Side-chain swaps in an antibody Fv directed at a bacterial VapC toxin

The starting design is an antibody Fv that sits across a mostly helical face of a bacterial VapC family toxin, from a type II toxin-antitoxin system. VH covers a largely hydrophobic patch, while VL meets a pair of arginines. All structures and binding effects described here are computed predictions, and none has been measured.

Target: MKYLVDTNVCIFLMKNTYPAMTRRFLSMDPSDFYISSVTLYELEYGAEKSKWGERNRNNLMLFLSPFSIIPFDSNDAYYAGKIRNYLEEKGTLIGPYDIQIAAQGLARNMVVLTHNVDEFKRVPDLKTEDWVA

Starting design: VH: EVQLQESGPSLVKPSQTLSLTCSVTGDSISIGEISWIRKFPGNKLEYMGYITEFGDTDYHPSLKSRISITRDTSKNQYYLQLNSVTTEDTATYYCASGALKVWGAGTTVTVSS VL: DIVLTQSPATLSVTPGDSVSLSCRASQSVGDDLHWYQQKSHESPRLLIKYASTRLSGIPSRFSGSGSGTDFTLSINSVETEDFGMYFCQQSLSDPLTFGGGTKLEIK

Predicted complex (target, then binder):
């Protein structure tokens, strides 16, 4: 099973906000986990804003080390276009970064690991899991 | 592959501080949390606490006033300090990682005068 | 603290017998329940994680089931190397807690 970890779950893992989630993550093979380059951008922005501090910037480097970073490519963009149009027609648009993460989840047959399930479930056929609940 | 090994004194006098070291070797991906667990005479296991790869700690409430878990990331070593020990702290002490998937061999500590 | 009650405390069997070990939680732990084996003079060994997921390298005669408050470790056709202590452990709520153990012994 391949997991695409969304930005908020990355933050929860780094801060150990939900210890049971952290333990489930640590019990699994690190090669099953992926991070979008979109998520990497959001985490780098958070670190630059001083939200993370100098200690937390070093922690970001450590956190990222076991993950495969997947670039947002042209096939992902194809899926993203379809998702955005569908959600606009339904009046249920989600955030632009969430659309890109969802597109990668569909294009690459990955389960999106998120606590924001209500938003990601709006995307047809997207597999999601929430390890908080 | 991650390997853990505990080291420290096997005998500590009451009221002293017990200090143990967990030395970790292998792939750093598997070292997200280091936990300390002890097994009392009579086969009862007690989870003592953990330290994350980011330095955050959490301790069993009954130990919180006298336990400290620290680390030296440059040496891949993790430390348990238990202050003001009594004979009831006599146990085999283990460190573990990967949500308790990988355990050290354990080190037996006797607290007696 | 979530209390895990294991029964029986001791289980005496002949190799080839099939057995079931029980773990009951004082409140729901979902599937955040794990099983360990500990033989004399050895460290605990994780057998089953998250109620039913057997770790790589664990013989197929071991299986886990249950959710919420009632959990079972089953051993089909016990082998001589299986004798020892078995512990359950929950990881849903801090502090993490272990059961009191079941001793699986020959006879």
């Amino acid at each position: 099973m391949k997991y695409l970890v969304d930005t908020n779950v990355c933050i929860f893992l780094m801060k150990n906000t939900y210890p049971a989630m952290t333990r489930r993550f640590l019990s699994m093979d690190p090669s099953d986990f992926y991070i979008s380059s979109v998520t990497l951008y959001e985490l780098e922005y958070g670190a630059e804003k001083s939200k993370w501090g100098e200690r937390n910037r070093n922690n970001l480097m450590l956190f990222l080390s076991p993950f495969s970073i997947i670039p947002f490519d042209s096939n992902d963009a194809y899926y993203a276009g379809k998702i955005r149009n569908y959600l606009e027609e339904k009046g249920t648009l989600i955030g632009p970064y969430d659309i890109q993460i969802a597109a990668q989840g569909l294009a690459r047959n990955m389960v999106v690991l998120t606590h924001n399930v209500d938003e990601f479930k709006r995307v047809p056929d997207l597999k999601t899991e929430d390890w908080v609940a | 592959e991650v390997q853990l090994q505990e080291s420290g004194p096997s005998l500590v006098k009451p009221s002293q501080t017990l200090s143990l070291t967990c030395s970790v070797t292998g792939d750093s991906i598997s070292i997200g949390e280091i936990s300390w667990i002890r097994k009392f005479p009579g086969n009862k296991l007690e989870y003592m606490g953990y330290i994350t790869e980011f330095g955050d700690t959490d301790y069993h409430p009954s130990l919180k006033s006298r336990i400290s878990i620290t680390r030296d990331t440059s040496k891949n070593q993790y430390y348990l300090q238990l202050n003001s020990v009594t004979t009831e702290d006599t146990a085999t002490y283990y460190c573990a990682s990967g949500a308790l998937k990988v355990w050290g061999a354990g080190t037996t500590v006797t607290v007696s005068s | 603290d979530i209390v895990l009650t294991q029964s029986p405390a001791t289980l005496s069997v002949t190799p080839g017998d099939s057995v079931s070990l029980s773990c009951r939680a004082s409140q729901s732990v979902g599937d955040d329940l794990h099983w360990y084996q500990q033989k004399s003079h050895e460290s605990p060994r994780l057998l089953i994680k998250y109620a039913s997921t057997r770790l790589s390298g664990i013989p197929s005669r071991f299986s886990g089931s249950g959710s919420g408050t009632d959990f079972t470790l089953s051993i089909n056709s016990v082998e001589t190397e299986d004798f020892g202590m078995y512990f359950c452990q929950q990881s849903l709520s801090d502090p993490l807690t272990f059961g009191g153990g079941t001793k699986l012994e020959i006879k």

Numbering is sequential along each chain. Binder residues carry VH or VL, and unlabelled residues belong to the target. VH F54 rests against M14, N59 and L62, VH I29 against P66, VH E33 against L26, and VH A99 against R23 and S27. VH Y50 hydrogen-bonds to the loop residue N16. VL D31 and VL D32 form salt bridges with R24, as VL D94 does with R23. Each variant carries two swaps and is compared with the baseline, the best design up to that point.

VH G98N with VH K101Q is expected to improve binding. Both sit in CDR-H3. VH N98 only grazes L26 and S27, as the glycine did. VH K101 had no stable contact, whereas the glutamine lies against S27 and hydrogen-bonds to its backbone. A neutral amide may suit this spot beside the arginines, although neither swap is tested alone. This variant becomes the baseline.

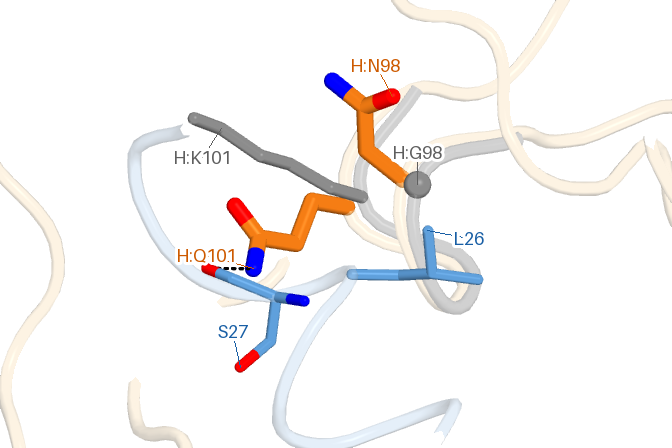
VH G98N and VH K101Q beside L26 and S27, with old side chains in gray, new ones in orange and target residues in blue. Here and below, any dashes link polar atoms that lie close in one sampled model; only those that persist from model to model count as bonds in the text.

VH I29H with VH E53L likely favors complex formation in the model. VH I29, in CDR-H1, no longer holds P66 in this baseline, and the histidine makes no lasting contact either. In CDR-H2, VH L53 leans on L62 just as the glutamate did. The gain plausibly comes from placing a hydrocarbon, instead of a charge, against a leucine. Both swaps are carried forward.

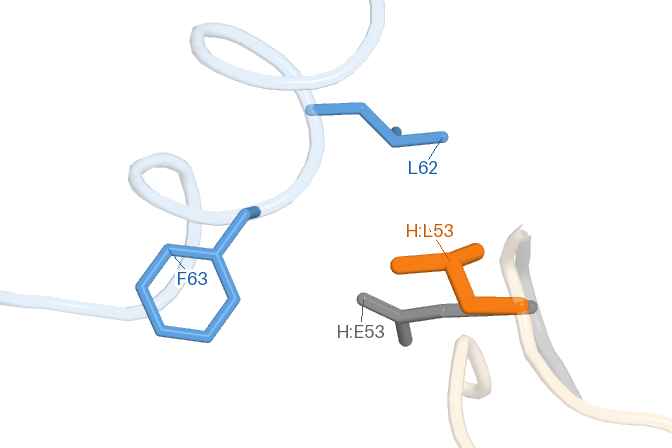
VH E53L with L62 and F63.

Once VH I31V and VH Y50T are introduced, the Fv is predicted to be a much weaker binder. VH I31 lies against P66 in the baseline, and the shorter valine loses that contact. Threonine keeps a hydroxyl but apparently lacks the reach of VH Y50, and the hydrogen bond to N16 disappears. The baseline is unchanged.

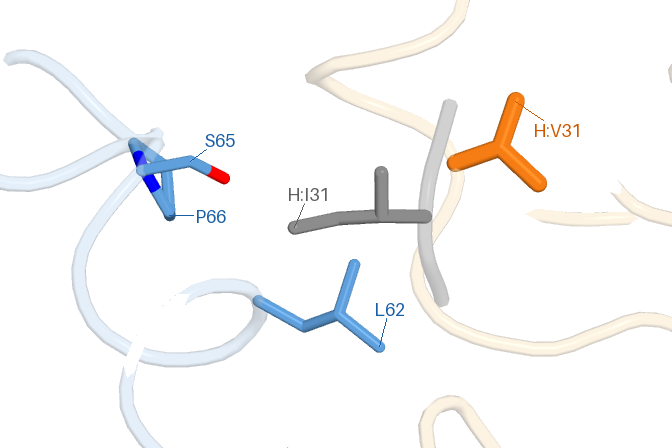
VH I31V with L62, S65 and P66.

As far as binding the target goes, VH A99D with VL D94Y is predicted to be strongly detrimental. The complex can no longer be modelled reliably, so the new contacts are unknown. VH A99 fits against R23, L26 and S27, where a carboxylate may be hard to bury, and tyrosine cannot replace the salt bridge from VL D94 to R23. Neither swap is kept.

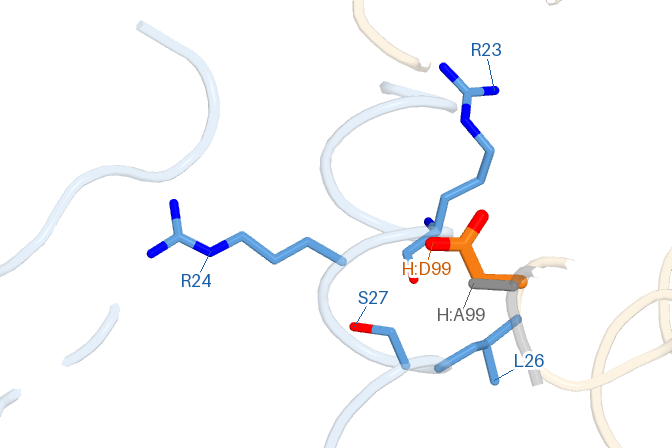
VH A99D with R23, R24, L26 and S27.

VH L53I with VL D31W is expected to weaken binding. The isoleucine still meets L62. In CDR-L1, the tryptophan finds no steady partner, and R24 loses its salt bridges to both VL D31 and VL D32. Lost charge pairing, the bulky ring or the altered branching at VH 53 could each contribute. The baseline stands.

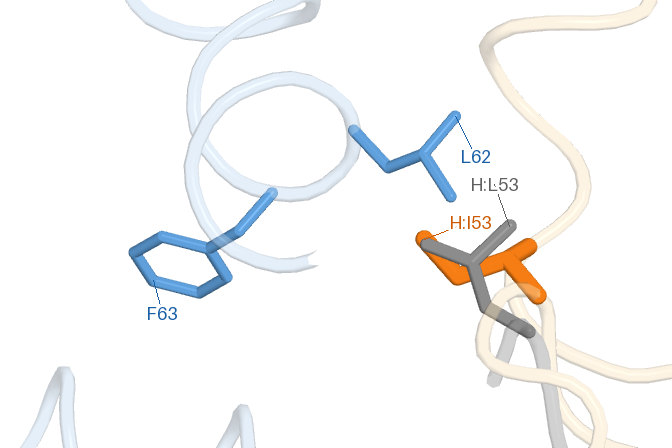
VH L53I with L62 and F63.

VH F54M with VL D32E likely leaves complex formation about the same in the model. VH F54 touches M14, N59 and F63 in the baseline, and methionine retains only N59. The glutamate preserves the charge of VL D32 and its salt bridge to R24. The contacts do not explain why the reduced packing costs so little. The variant is not adopted.

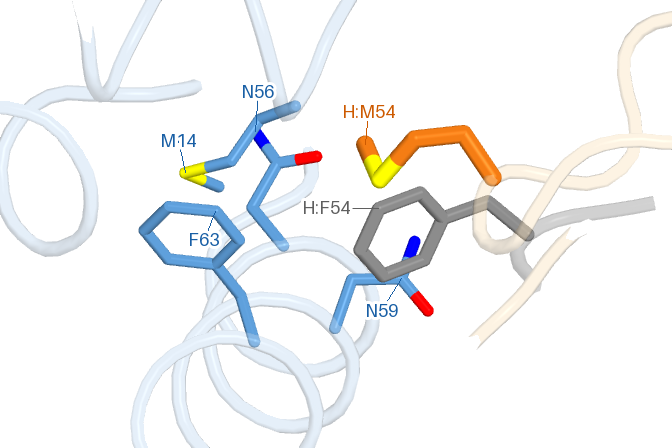
VH F54M with M14, N56, N59 and F63.

With VL Y50F and VL L96E in place, the Fv becomes a far weaker binder by prediction, and its placement on the target is uncertain. VL Y50, in CDR-L2, lies along R24 and hydrogen-bonds to its backbone, which the phenylalanine side chain cannot do. VL L96 packs against R23, and glutamate may be a poor substitute for that nonpolar surface despite its complementary charge. Both swaps are dropped.

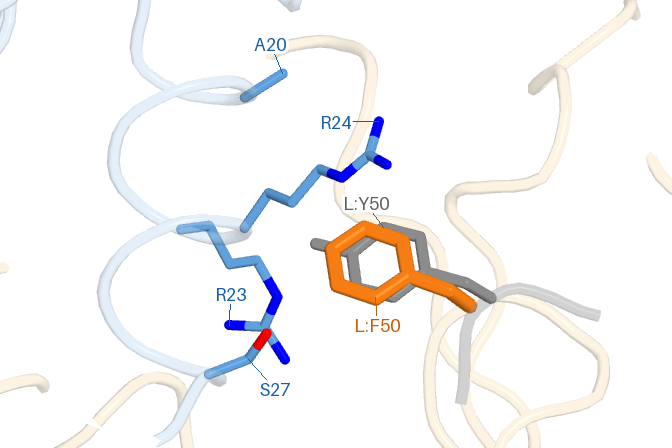
VL Y50F with A20, R23, R24 and S27.

For binding to the target, VH Q101H with VL L92G is computed to be highly detrimental. The histidine keeps both the packing and the backbone hydrogen bond at S27. Glycine gives up only the glancing contacts of VL L92 with A20 and R23. These changes do not account for so large a loss, though glycine might loosen CDR-L3. The baseline is retained.

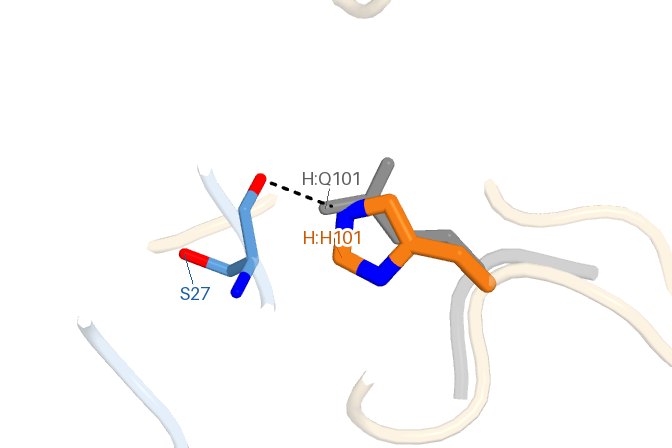
VH Q101H with S27.

VH I31L with VH E33Q is expected to strengthen binding. Leucine moves the contact of VH 31 from P66 to F25 and F63, two aromatic residues well suited to an aliphatic partner. VH Q33 rests on L26 as the glutamate did, but without a charge beside the hydrophobic side chain. Either change may help, and both enter the baseline.

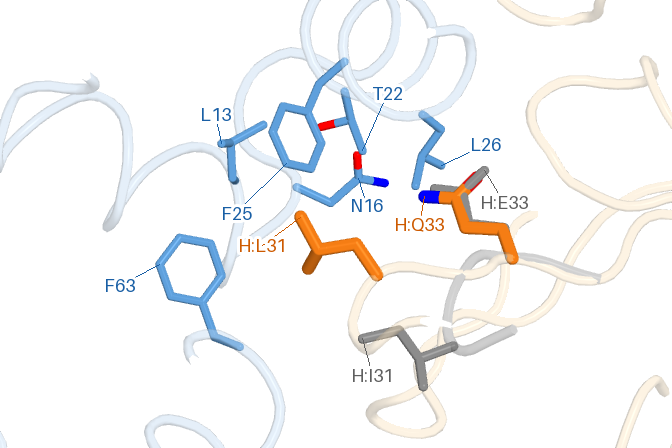
VH I31L and VH E33Q with L13, N16, T22, F25, L26 and F63, the old binder laid onto the new pose.

VH Q101K with VL D31T likely has little effect on modelled complex formation. The restored lysine loses the contacts with S27, and the threonine merely brushes R24 where the aspartate formed a salt bridge. Neither interaction therefore appears essential here, which cautions against crediting the earlier gain to VH Q101 alone. The baseline stays.

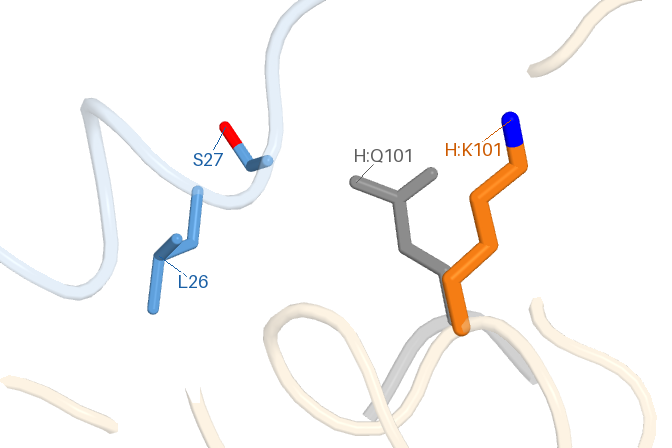
VH Q101K with L26 and S27.

Once VH S30V and VL K49Q are introduced, the Fv is a weaker binder in the prediction. Valine gains a contact with P66 that the serine lacked. At the framework position VL 49, glutamine loses the lysine's hydrogen bond to the S27 backbone and hardly reaches that residue. The lost bond may outweigh the added packing, and the pair is set aside.

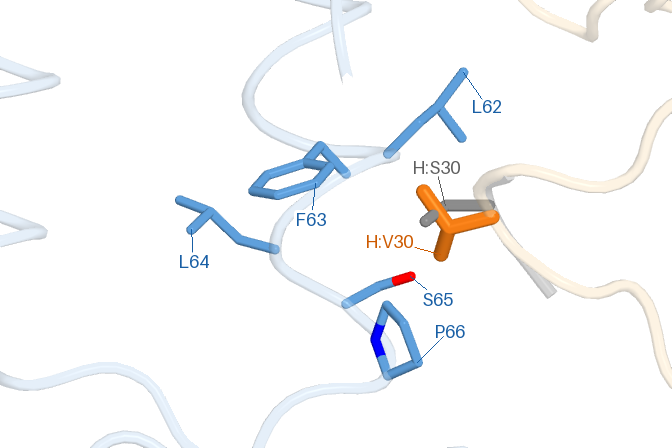
VH S30V with L62, F63, L64, S65 and P66.

As far as binding goes, VL D31N with VL S91G is predicted to be roughly neutral. Glycine keeps the hydrogen bond from the VL 91 backbone to R23, which needs no side chain. The asparagine makes no stable contact, and both salt bridges to R24 vanish. Their loss alone is thus unlikely to explain the earlier result with VL D31W. The baseline is unchanged.

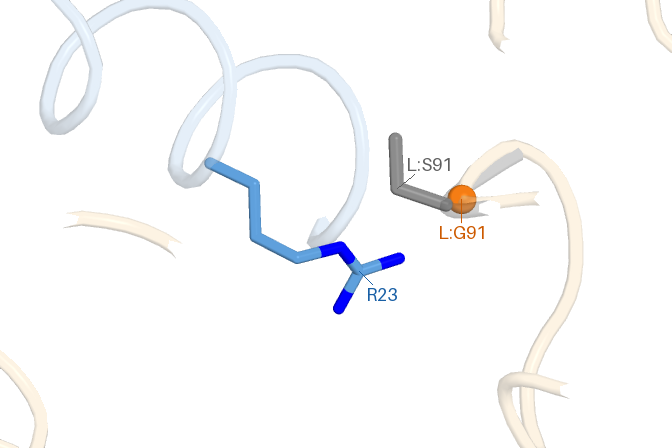
VL S91G with R23.

VH Q33W with VL K49W is expected to weaken binding sharply. No trustworthy arrangement of the complex emerges. The glutamine on L26 and the lysine bonded to the S27 backbone both give way to large, rigid rings, which may not fit. Neither is carried forward.

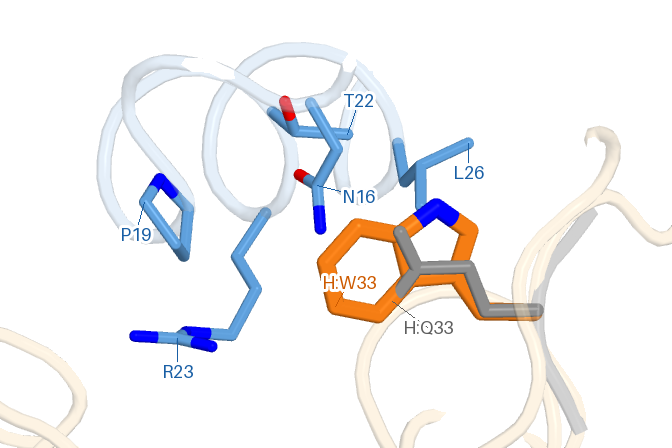
VH Q33W with N16, P19, T22, R23 and L26, the variant laid onto the earlier design's pose.

VH Y50T with VL Y50Q likely disfavors complex formation strongly in the model. The tyrosines' contacts with N16 and R24, respectively, are lost, and the Fv shifts. VH H29 now meets P30, VH T52 meets N16 and VH L53 meets N59, but VH Q33 leaves L26 and both R24 salt bridges break. This suggests that one or both tyrosines hold the Fv in position. The baseline keeps them.

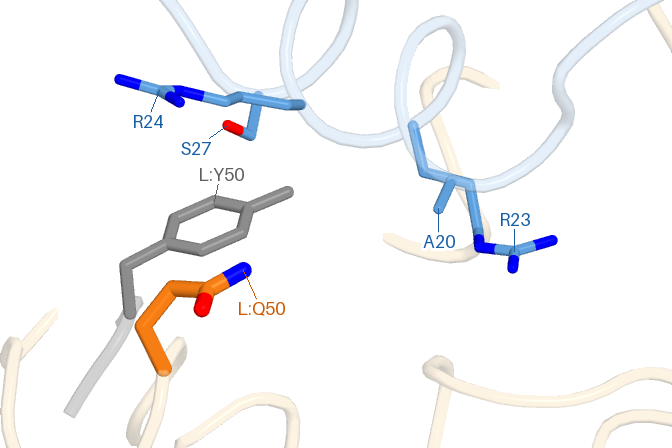
VL Y50Q with A20, R23, R24 and S27.

After VH S30N and VL Y50W are introduced, the Fv is predicted to bind more weakly. Neither serine nor asparagine at VH 30 contacts the target steadily. Tryptophan still packs along R24 but trades the hydrogen bond to its backbone for one to S27, apparently an imperfect replacement. The variant is not kept.

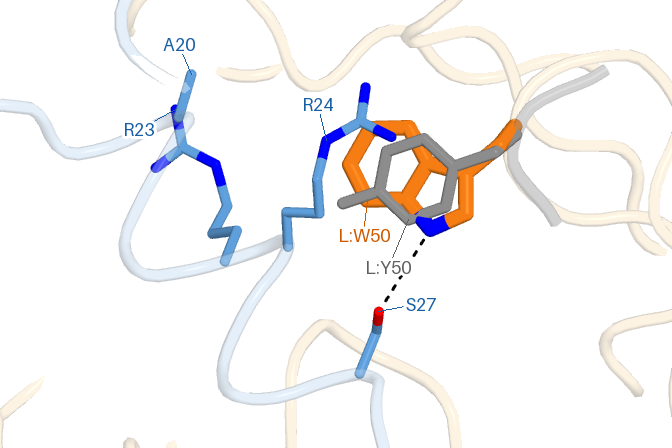
VL Y50W with A20, R23, R24 and S27.

The best design overall carries I29H, I31L, E33Q, E53L, G98N and K101Q, all in VH. Its interface is modelled with confidence, and it is predicted to bind far better than the start.

Final design: VH: EVQLQESGPSLVKPSQTLSLTCSVTGDSHSLGQISWIRKFPGNKLEYMGYITLFGDTDYHPSLKSRISITRDTSKNQYYLQLNSVTTEDTATYYCASNALQVWGAGTTVTVSS VL: DIVLTQSPATLSVTPGDSVSLSCRASQSVGDDLHWYQQKSHESPRLLIKYASTRLSGIPSRFSGSGSGTDFTLSINSVETEDFGMYFCQQSLSDPLTFGGGTKLEIK

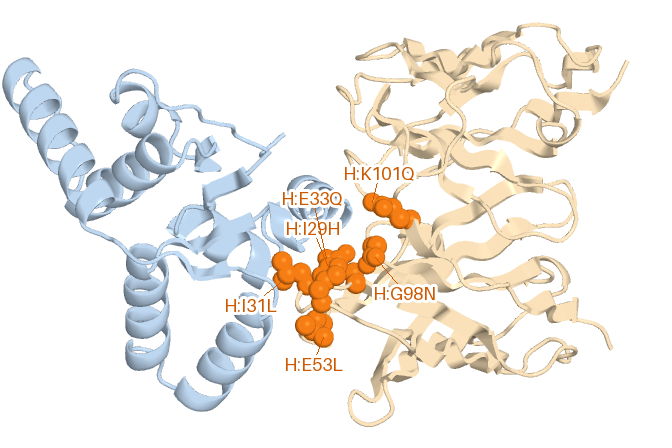
The whole final complex, with the target in pale blue, the binder in pale orange and side chains that differ from the start as orange spheres.

On this target, the predictions favor uncharged side chains over the hydrophobic patch: leucine at VH 31 against F25 and F63, leucine at VH 53 against L62, and glutamine at VH 33 against L26. They favor tyrosine at VH 50 and VL 50, bonding to N16 and the R24 backbone, and lysine at VL 49, bonding to the S27 backbone. Around R23, the preferred set is a small VH A99, an acidic VL D94 and nonpolar VL L92 and VL L96. The R24 salt bridges, VH 54 and VH 101 appear more forgiving. Because swaps come in pairs, individual assignments remain tentative, but the predictions argue against shortening the tyrosines, placing acids at VH 99 or VL 96, and crowding the interface with tryptophan.